The target is the elongation factor G-binding protein C-terminal treble-clef zinc-finger domain-containing protein from Actinomycetes.

Target sequence: MEPLSEKQIRSSFVNCTKGEAARLRLPSDFAGLPWEDLDFLGWVDPGAPLRAHLVLPRADGPVGITLRVPAVSRTSAVKSSLCQICLTGHASSGVTLLAAPLAGARGREGNTVGIYLCSDLACPLYVRGKRQPKLRSGRYEESLTLEERIARMEANLDAFAAKVTTG

Starting binder sequence: SLKDLLIDVVEKAYVVASGSPKISPKELKELEKIAEKVLKENPDSKDKLAIAEEFIKELEKDGFFKGDKNAIERAKLQAEFVLQ

This is the structural model for those sequences.
Amino acid sequence: MEPLSEKQIRSSFVNCTKGEAARLRLPSDFAGLPWEDLDFLGWVDPGAPLRAHLVLPRADGPVGITLRVPAVSRTSAVKSSLCQICLTGHASSGVTLLAAPLAGARGREGNTVGIYLCSDLACPLYVRGKRQPKLRSGRYEESLTLEERIARMEANLDAFAAKVTTG
Amino acid sequence: SLKDLLIDVVEKAYVVASGSPKISPKELKELEKIAEKVLKENPDSKDKLAIAEEFIKELEKDGFFKGDKNAIERAKLQAEFVLQ
Repeated sequence: MEPLSEKQIRSSFVNCTKGEAARLRLPSDFAGLPWEDLDFLGWVDPGAPLRAHLVLPRADGPVGITLRVPAVSRTSAVKSSLCQICLTGHASSGVTLLAAPLAGARGREGNTVGIYLCSDLACPLYVRGKRQPKLRSGRYEESLTLEERIARMEANLDAFAAKVTTG
Repeated sequence: SLKDLLIDVVEKAYVVASGSPKISPKELKELEKIAEKVLKENPDSKDKLAIAEEFIKELEKDGFFKGDKNAIERAKLQAEFVLQ
């Protein structure tokens, strides 16, 4: 993706207040981001470890989505899972349940969309093999090209973003 | 338990489809009911993946996924990853 400025990122958010967008912290490594390897920007807030952010490039400008760790989750019996965006297989700590408030009034009323996502939100790097999960799954990686894995990741991300924006 | 594994497989695929950050108590009870049925019908099977595929099939017939074909596909992929 093309590099984004701090101003572009902070003005992109659709599911938080302007004050929340102004106060969120950028990635700790923002100056060194590998933009050419990213299909979207995702990071855990350096000042708020229970919050994360996504910024999706779009033809009409970036779309930012803030997420949080939900207050309650069921204890998991599985020790591994797939990211719902990129389908990278991880050990249990490598995938996190996150909740995005819906855009607009419904989100202000407490309505959210949940997603199981790479805990570091670095899906584009896993898809490219530039970051390795602790537990690797070879089955679906072996059957798809890089272009097909990127297209699948983008389609899943767009479907998630649509649920956040339209409910 | 294998029941808990079946439920976790589907939960980790279903959350986006529900429009909620987690599965509801009602949905969990439905998952438990159908998981118990599938396990009772396959008491001697050691093929956990085949049992999980039957579980997903029964949930689809029950209307659990509400016609979301992407959630069904994610559940099948999650089962393959976990139970391979």

Nothing here is measured in the laboratory: all structures and all effects on binding are a model's predictions.

## Variant 1: positions 12 and 21

K12→R/P21→I leaves predicted binding about the same. In binder helix 1, lysine 12 hydrogen-bonds to target S76 and lies against V78, S81 and Y116. Arginine bonds to S81 instead and loses V78. In the following binder loop, isoleucine trades proline's contact with target A99 for P70 and L97. These exchanges may roughly cancel, and the starting design remains the current lead.

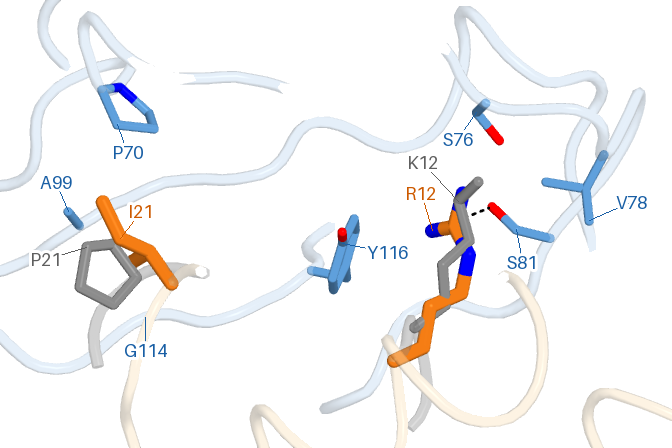
K12→R/P21→I near target P70, S76, S81 and Y116, with old side chains in gray, new ones in orange and target residues in blue. Throughout, dashed lines are the polar contacts of just the one model drawn; the text follows the consensus of the predictions, so the two can differ.

## Variant 2: positions 22, 77 and 78

With K22→W/L77→Y/Q78→I, predicted binding is much weaker, and the model cannot place the binder reliably. In the current lead, loop residue K22 and helix 4 residue L77 only graze the target, whereas binder Q78 hydrogen-bonds to the backbone of target L82. Isoleucine cannot make that side-chain bond, a plausible cost, though the two new aromatic rings could also contribute.

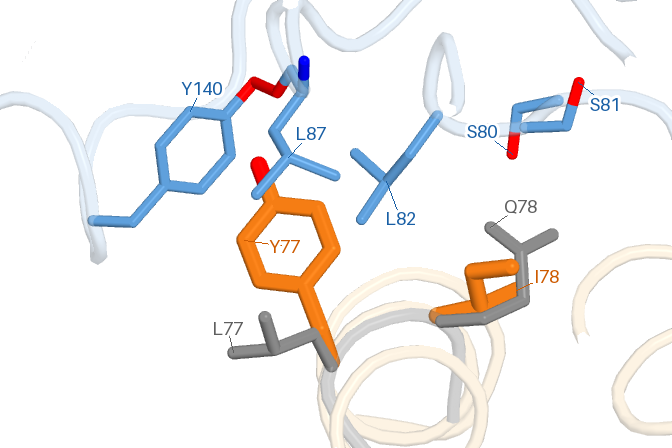
L77→Y/Q78→I laid onto the earlier design's pose, near target S81, L82 and L87.

## Variant 3: positions 8, 21 and 82

D8→A/P21→L/V82→I weakens predicted binding. Binder D8, in helix 1, forms a salt bridge with target R74 and hydrogen bonds with S76 and the backbone of A77 and V78. Alanine gives up all of these. Binder L21 and I82 keep their predecessors' contacts with target A99 and V78, respectively, so the missing carboxylate is the likeliest cause, although it is not tested alone.

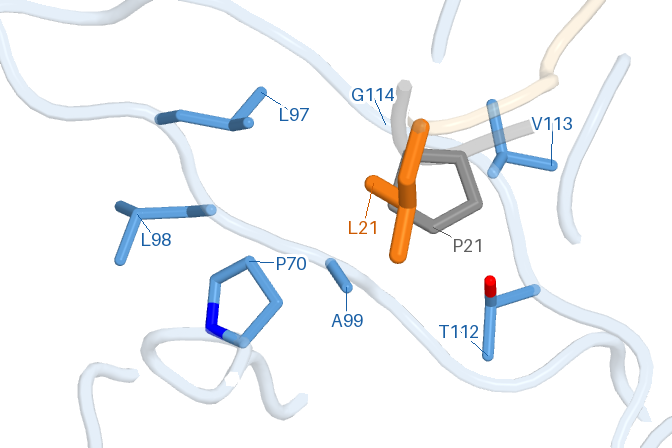
P21→L in the binder loop, with target P70, L97 and A99.

## Variant 4: positions 7, 8 and 77

Predicted binding is far weaker for I7→E/D8→V/L77→I, which yields no dependable complex. Binder I7 and L77 have only marginal target contact in the current lead. Valine at position 8, like alanine, cannot accept hydrogen bonds from the target's S76–V78 loop through its side chain. That loss may matter most, but the accompanying mutations prevent a firm assignment.

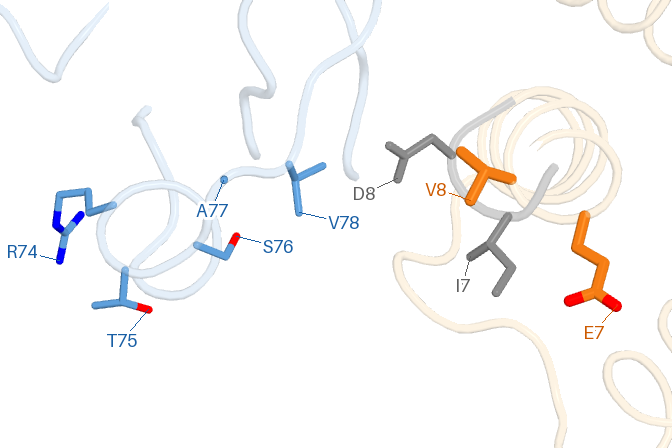
I7→E/D8→V beside target R74, S76, A77 and V78.

## Variant 5: positions 5 and 7

L5→R/I7→M makes predicted binding much weaker, leaving the binder's placement uncertain. Binder L5, in helix 1, rests against target A77 and V78, while binder I7 only brushes target R74. Arginine would bring a positive charge to a small nonpolar patch near that target arginine, which probably suits it poorly. The methionine's share is unknown.

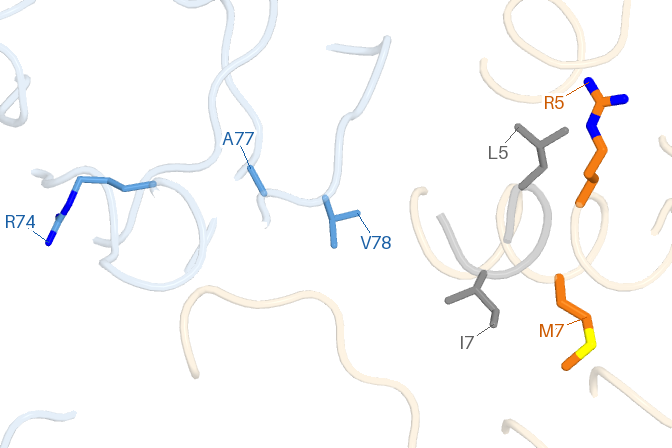
L5→R/I7→M with target R74, A77 and V78.

## Variant 6: positions 20 and 81

For S20→I/F81→L, predicted binding is weaker. Binder F81, in helix 4, nestles among target S80, S81, L82, G89, L135 and S137. The smaller leucine no longer reaches L135 or S137, suggesting that the ring fills this site better. Binder position 20 also loses its faint contact with target T112–G114, so neither mutation is isolated.

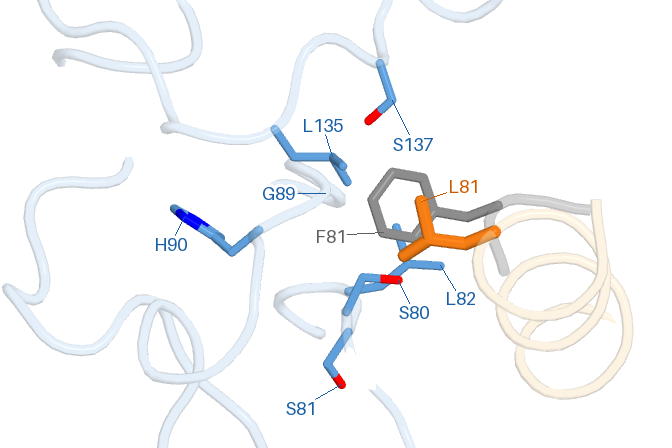
F81→L among target S80, S81, L82, G89, L135 and S137.

## Variant 7: positions 12, 14 and 19

K12→R/Y14→K/G19→A also gives weaker predicted binding. Binder R12 keeps the lysine's contacts and adds a hydrogen bond to target S81. Binder position 14 loses a glancing contact with target Q84, and position 19 stays peripheral. The contacts do not explain the decline. Replacing the tyrosine or the flexible loop glycine might disturb the binder's own shape.

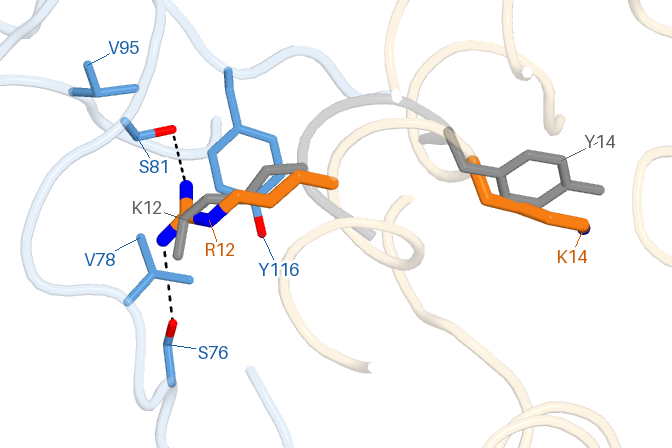
K12→R/Y14→K with target S76, V78, S81 and Y116.

## Variant 8: positions 11 and 77

With E11→L/L77→V, predicted binding becomes far weaker and no trustworthy arrangement emerges. Binder E11, in helix 1, forms a salt bridge with target R74 that leucine cannot replace. Valine shortens a binder side chain that only skims target L82 and L87. The lost charge pair is a reasonable explanation, but every variant so far that replaces binder L77 is also much weaker in the predictions.

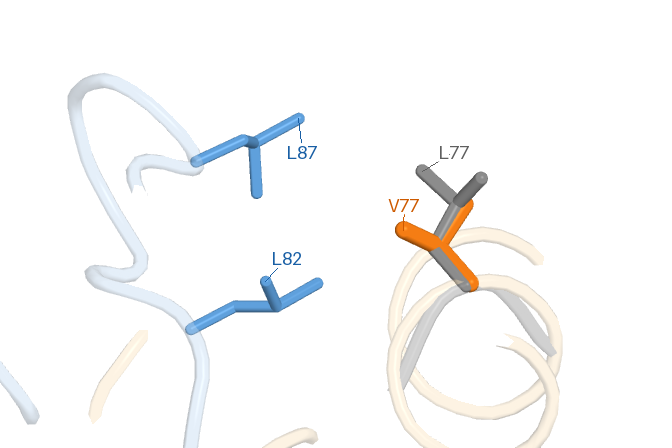
L77→V laid onto the earlier design's pose, beside target L82 and L87.

## Variant 9: positions 12 and 81

K12→E/F81→L sharply weakens predicted binding, and the model settles on no credible complex. Glutamate reverses the charge at binder position 12 and cannot donate lysine's hydrogen bond to target S76. Because F81→L comes with a milder decline in variant 6, the glutamate probably adds a penalty, although the accompanying mutations differ.

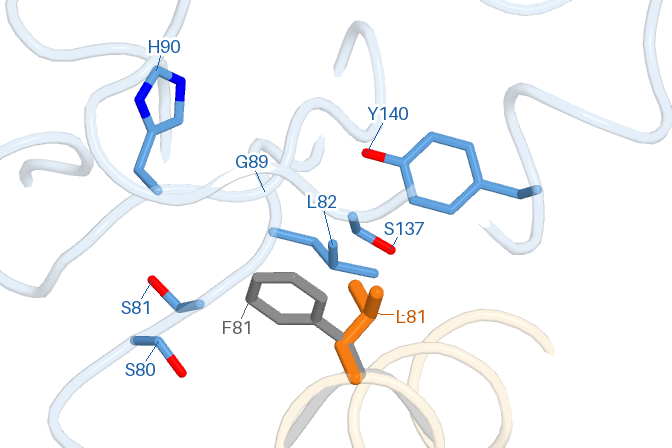
F81→L laid onto the earlier design's pose, with target S80, S81, L82 and S137.

## Variant 10: positions 11 and 20

Predicted binding is much weaker with E11→Q/S20→T, and the binding geometry is unresolved. Glutamine preserves the size of binder E11 but removes the charge that pairs with target R74. Threonine adds a methyl group at the edge of the interface. Together with variant 8, this suggests that the charge matters, though both replacements of binder S20 also accompany declines.

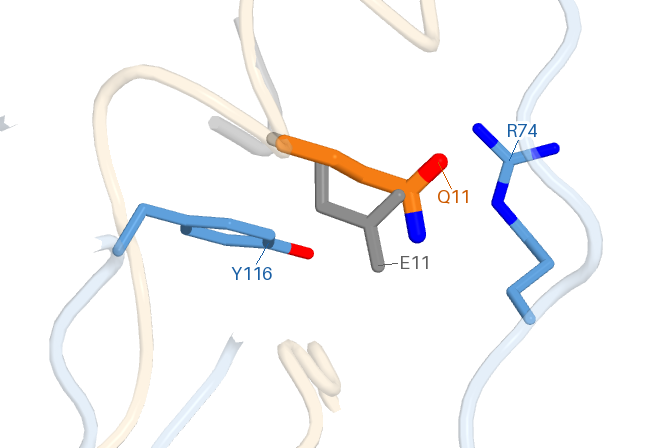
E11→Q laid onto the earlier design's pose, with target R74 and Y116.

## Variant 11: positions 12, 74 and 82

K12→R/R74→Y/V82→I strengthens predicted binding and becomes the current lead. In helix 4, the binder's R74 contacts only target Q84. Tyrosine extends this to target L82 and L87 and hydrogen-bonds to the L82 backbone, using both its ring and its hydroxyl.

Binder R12 bonds to target S81, I82 stays against target V78, and binder G19 gains a backbone hydrogen bond with target G114. K12→R and V82→I appear earlier without a net gain, so the tyrosine is the likeliest contributor, though it is not isolated.

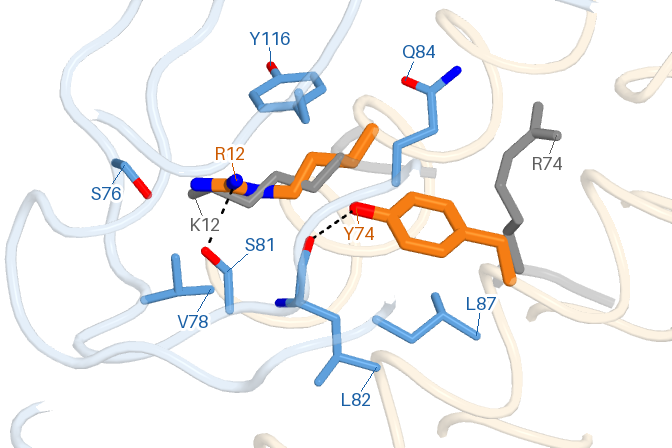
Binder K12→R/R74→Y with target S81, L82, Q84, L87 and Y116.

## Variant 12: positions 5 and 78

With L5→I/Q78→N, predicted binding is much stronger, and both mutations join the current lead. Binder I5 keeps a nonpolar contact with target V78 but loses A77. The shorter amide of binder N78 preserves the hydrogen bond to the target L82 backbone and now sits against L82 rather than S81.

Elsewhere, binder R12 gains a hydrogen bond to target S76, while binder D8 loses its bond to the target V78 backbone. A closer fit of the helices is possible, but these modest shifts do not account for so large a gain.

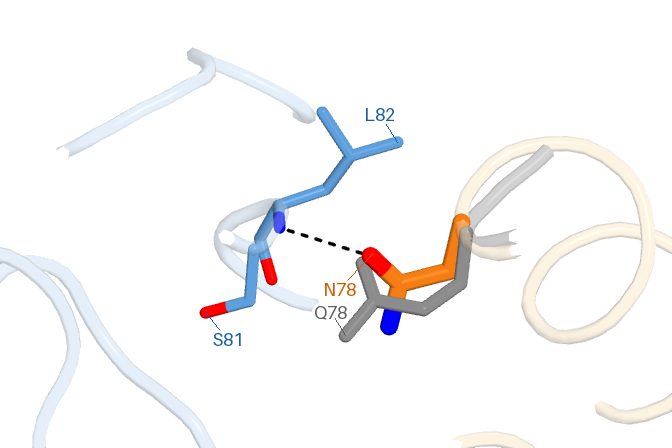
Q78→N beside target S81 and L82.

## Variant 13: positions 8 and 21

D8→E/P21→I makes predicted binding stronger again and is carried forward. The longer glutamate retains the hydrogen bonds to target S76 and the A77 backbone, and now leans on S76 instead of A77. Binder I21 moves from proline's contacts with target A99 and G114 to the nonpolar P70 and L97, while binder R12 loses its bond to target S76. P21→I brings no net gain in variant 1, but the background differs, so either mutation may contribute.

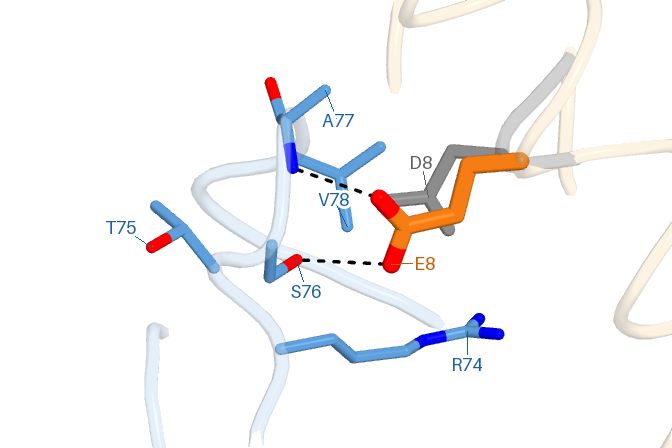
D8→E alongside target R74, S76, A77 and V78.

## Variant 14: positions 12, 15 and 78

R12→V/V15→F/N78→Y leaves predicted binding far weaker, with no convincing docked structure. Valine removes binder R12's hydrogen bond to target S81. Phenylalanine may crowd target G114 and Y116, where binder V15 fits, and tyrosine replaces the compact amide that bonds to the target L82 backbone. Any of these could be responsible.

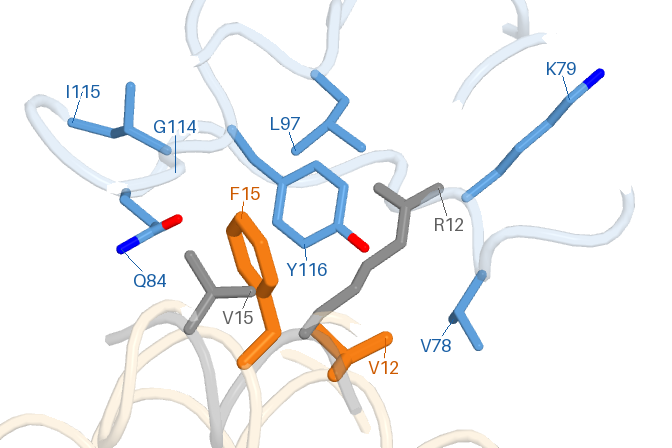
R12→V/V15→F with target V78, L97, G114 and Y116.

## Variant 15: positions 18, 24 and 84

Predicted binding is essentially unchanged by S18→T/S24→K/Q84→N, so the current lead stays. Binder position 18 only grazes target K163 with either side chain, and binder loop positions 24 and 84 make no lasting target contact before or after. Their peripheral location probably explains the tolerance.

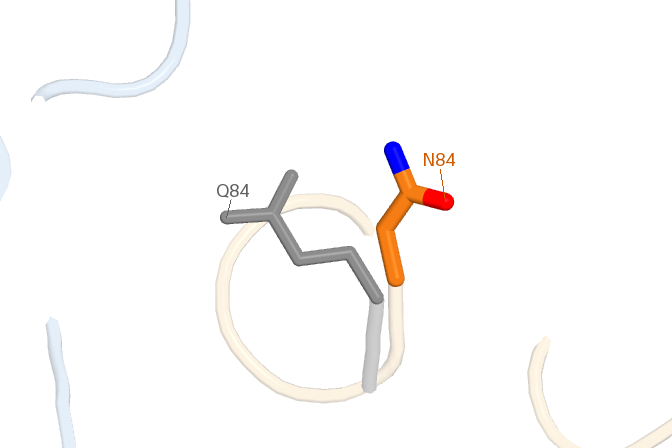
Binder Q84→N, with no target residue close enough to be drawn.

## The final design

Variant 13 is the best overall, carrying L5→I/D8→E/K12→R/P21→I/R74→Y/Q78→N/V82→I. Its predicted binding is much stronger than that of the starting design, and its interface is modelled with confidence.

Final binder sequence: SLKDILIEVVERAYVVASGSIKISPKELKELEKIAEKVLKENPDSKDKLAIAEEFIKELEKDGFFKGDKNAIEYAKLNAEFILQ

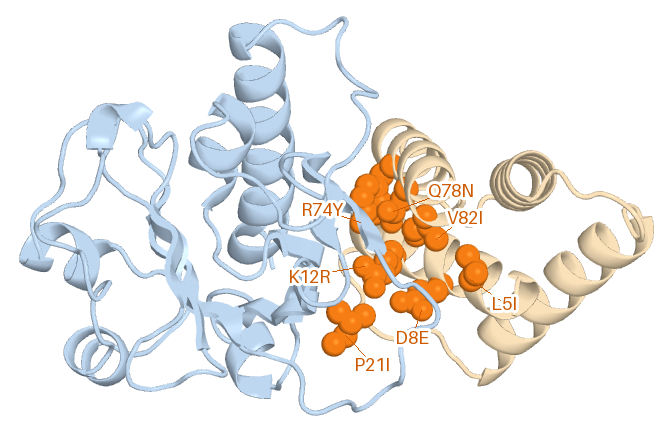
The final complex, with the target in pale blue, the binder in pale orange and side chains that differ from the start as orange spheres.

## What the predictions favor

Along binder helix 1, the predictions favor a branched nonpolar residue at position 5 against target A77 and V78, and carboxylates at 8 and 11, facing the target's S76–A77 loop segment and R74, respectively. Position 12 suits a long, positively charged hydrogen-bond donor near target S81 and Y116. Valines at 15 and 16 cover target G114, Y116 and Q84. In the binder loop, G19 pairs with the target G114 backbone and I21 meets target P70 and L97.

Binder helix 4 engages the target strand around L82. Here the predictions favor tyrosine at 74 and a short amide at 78, both bonding to that backbone, and phenylalanine at 81, reaching target L135 and S137. Binder L77 lies against target Y140, and I82 against target V78.

The changes to avoid are those that accompany weaker predicted binding: removing the carboxylate at binder position 8 or 11, placing a charge at 5, making 12 acidic or nonpolar, enlarging 15, losing the amide at 78, shrinking 81 or replacing L77. Because every variant combines mutations, each of these preferences remains an inference.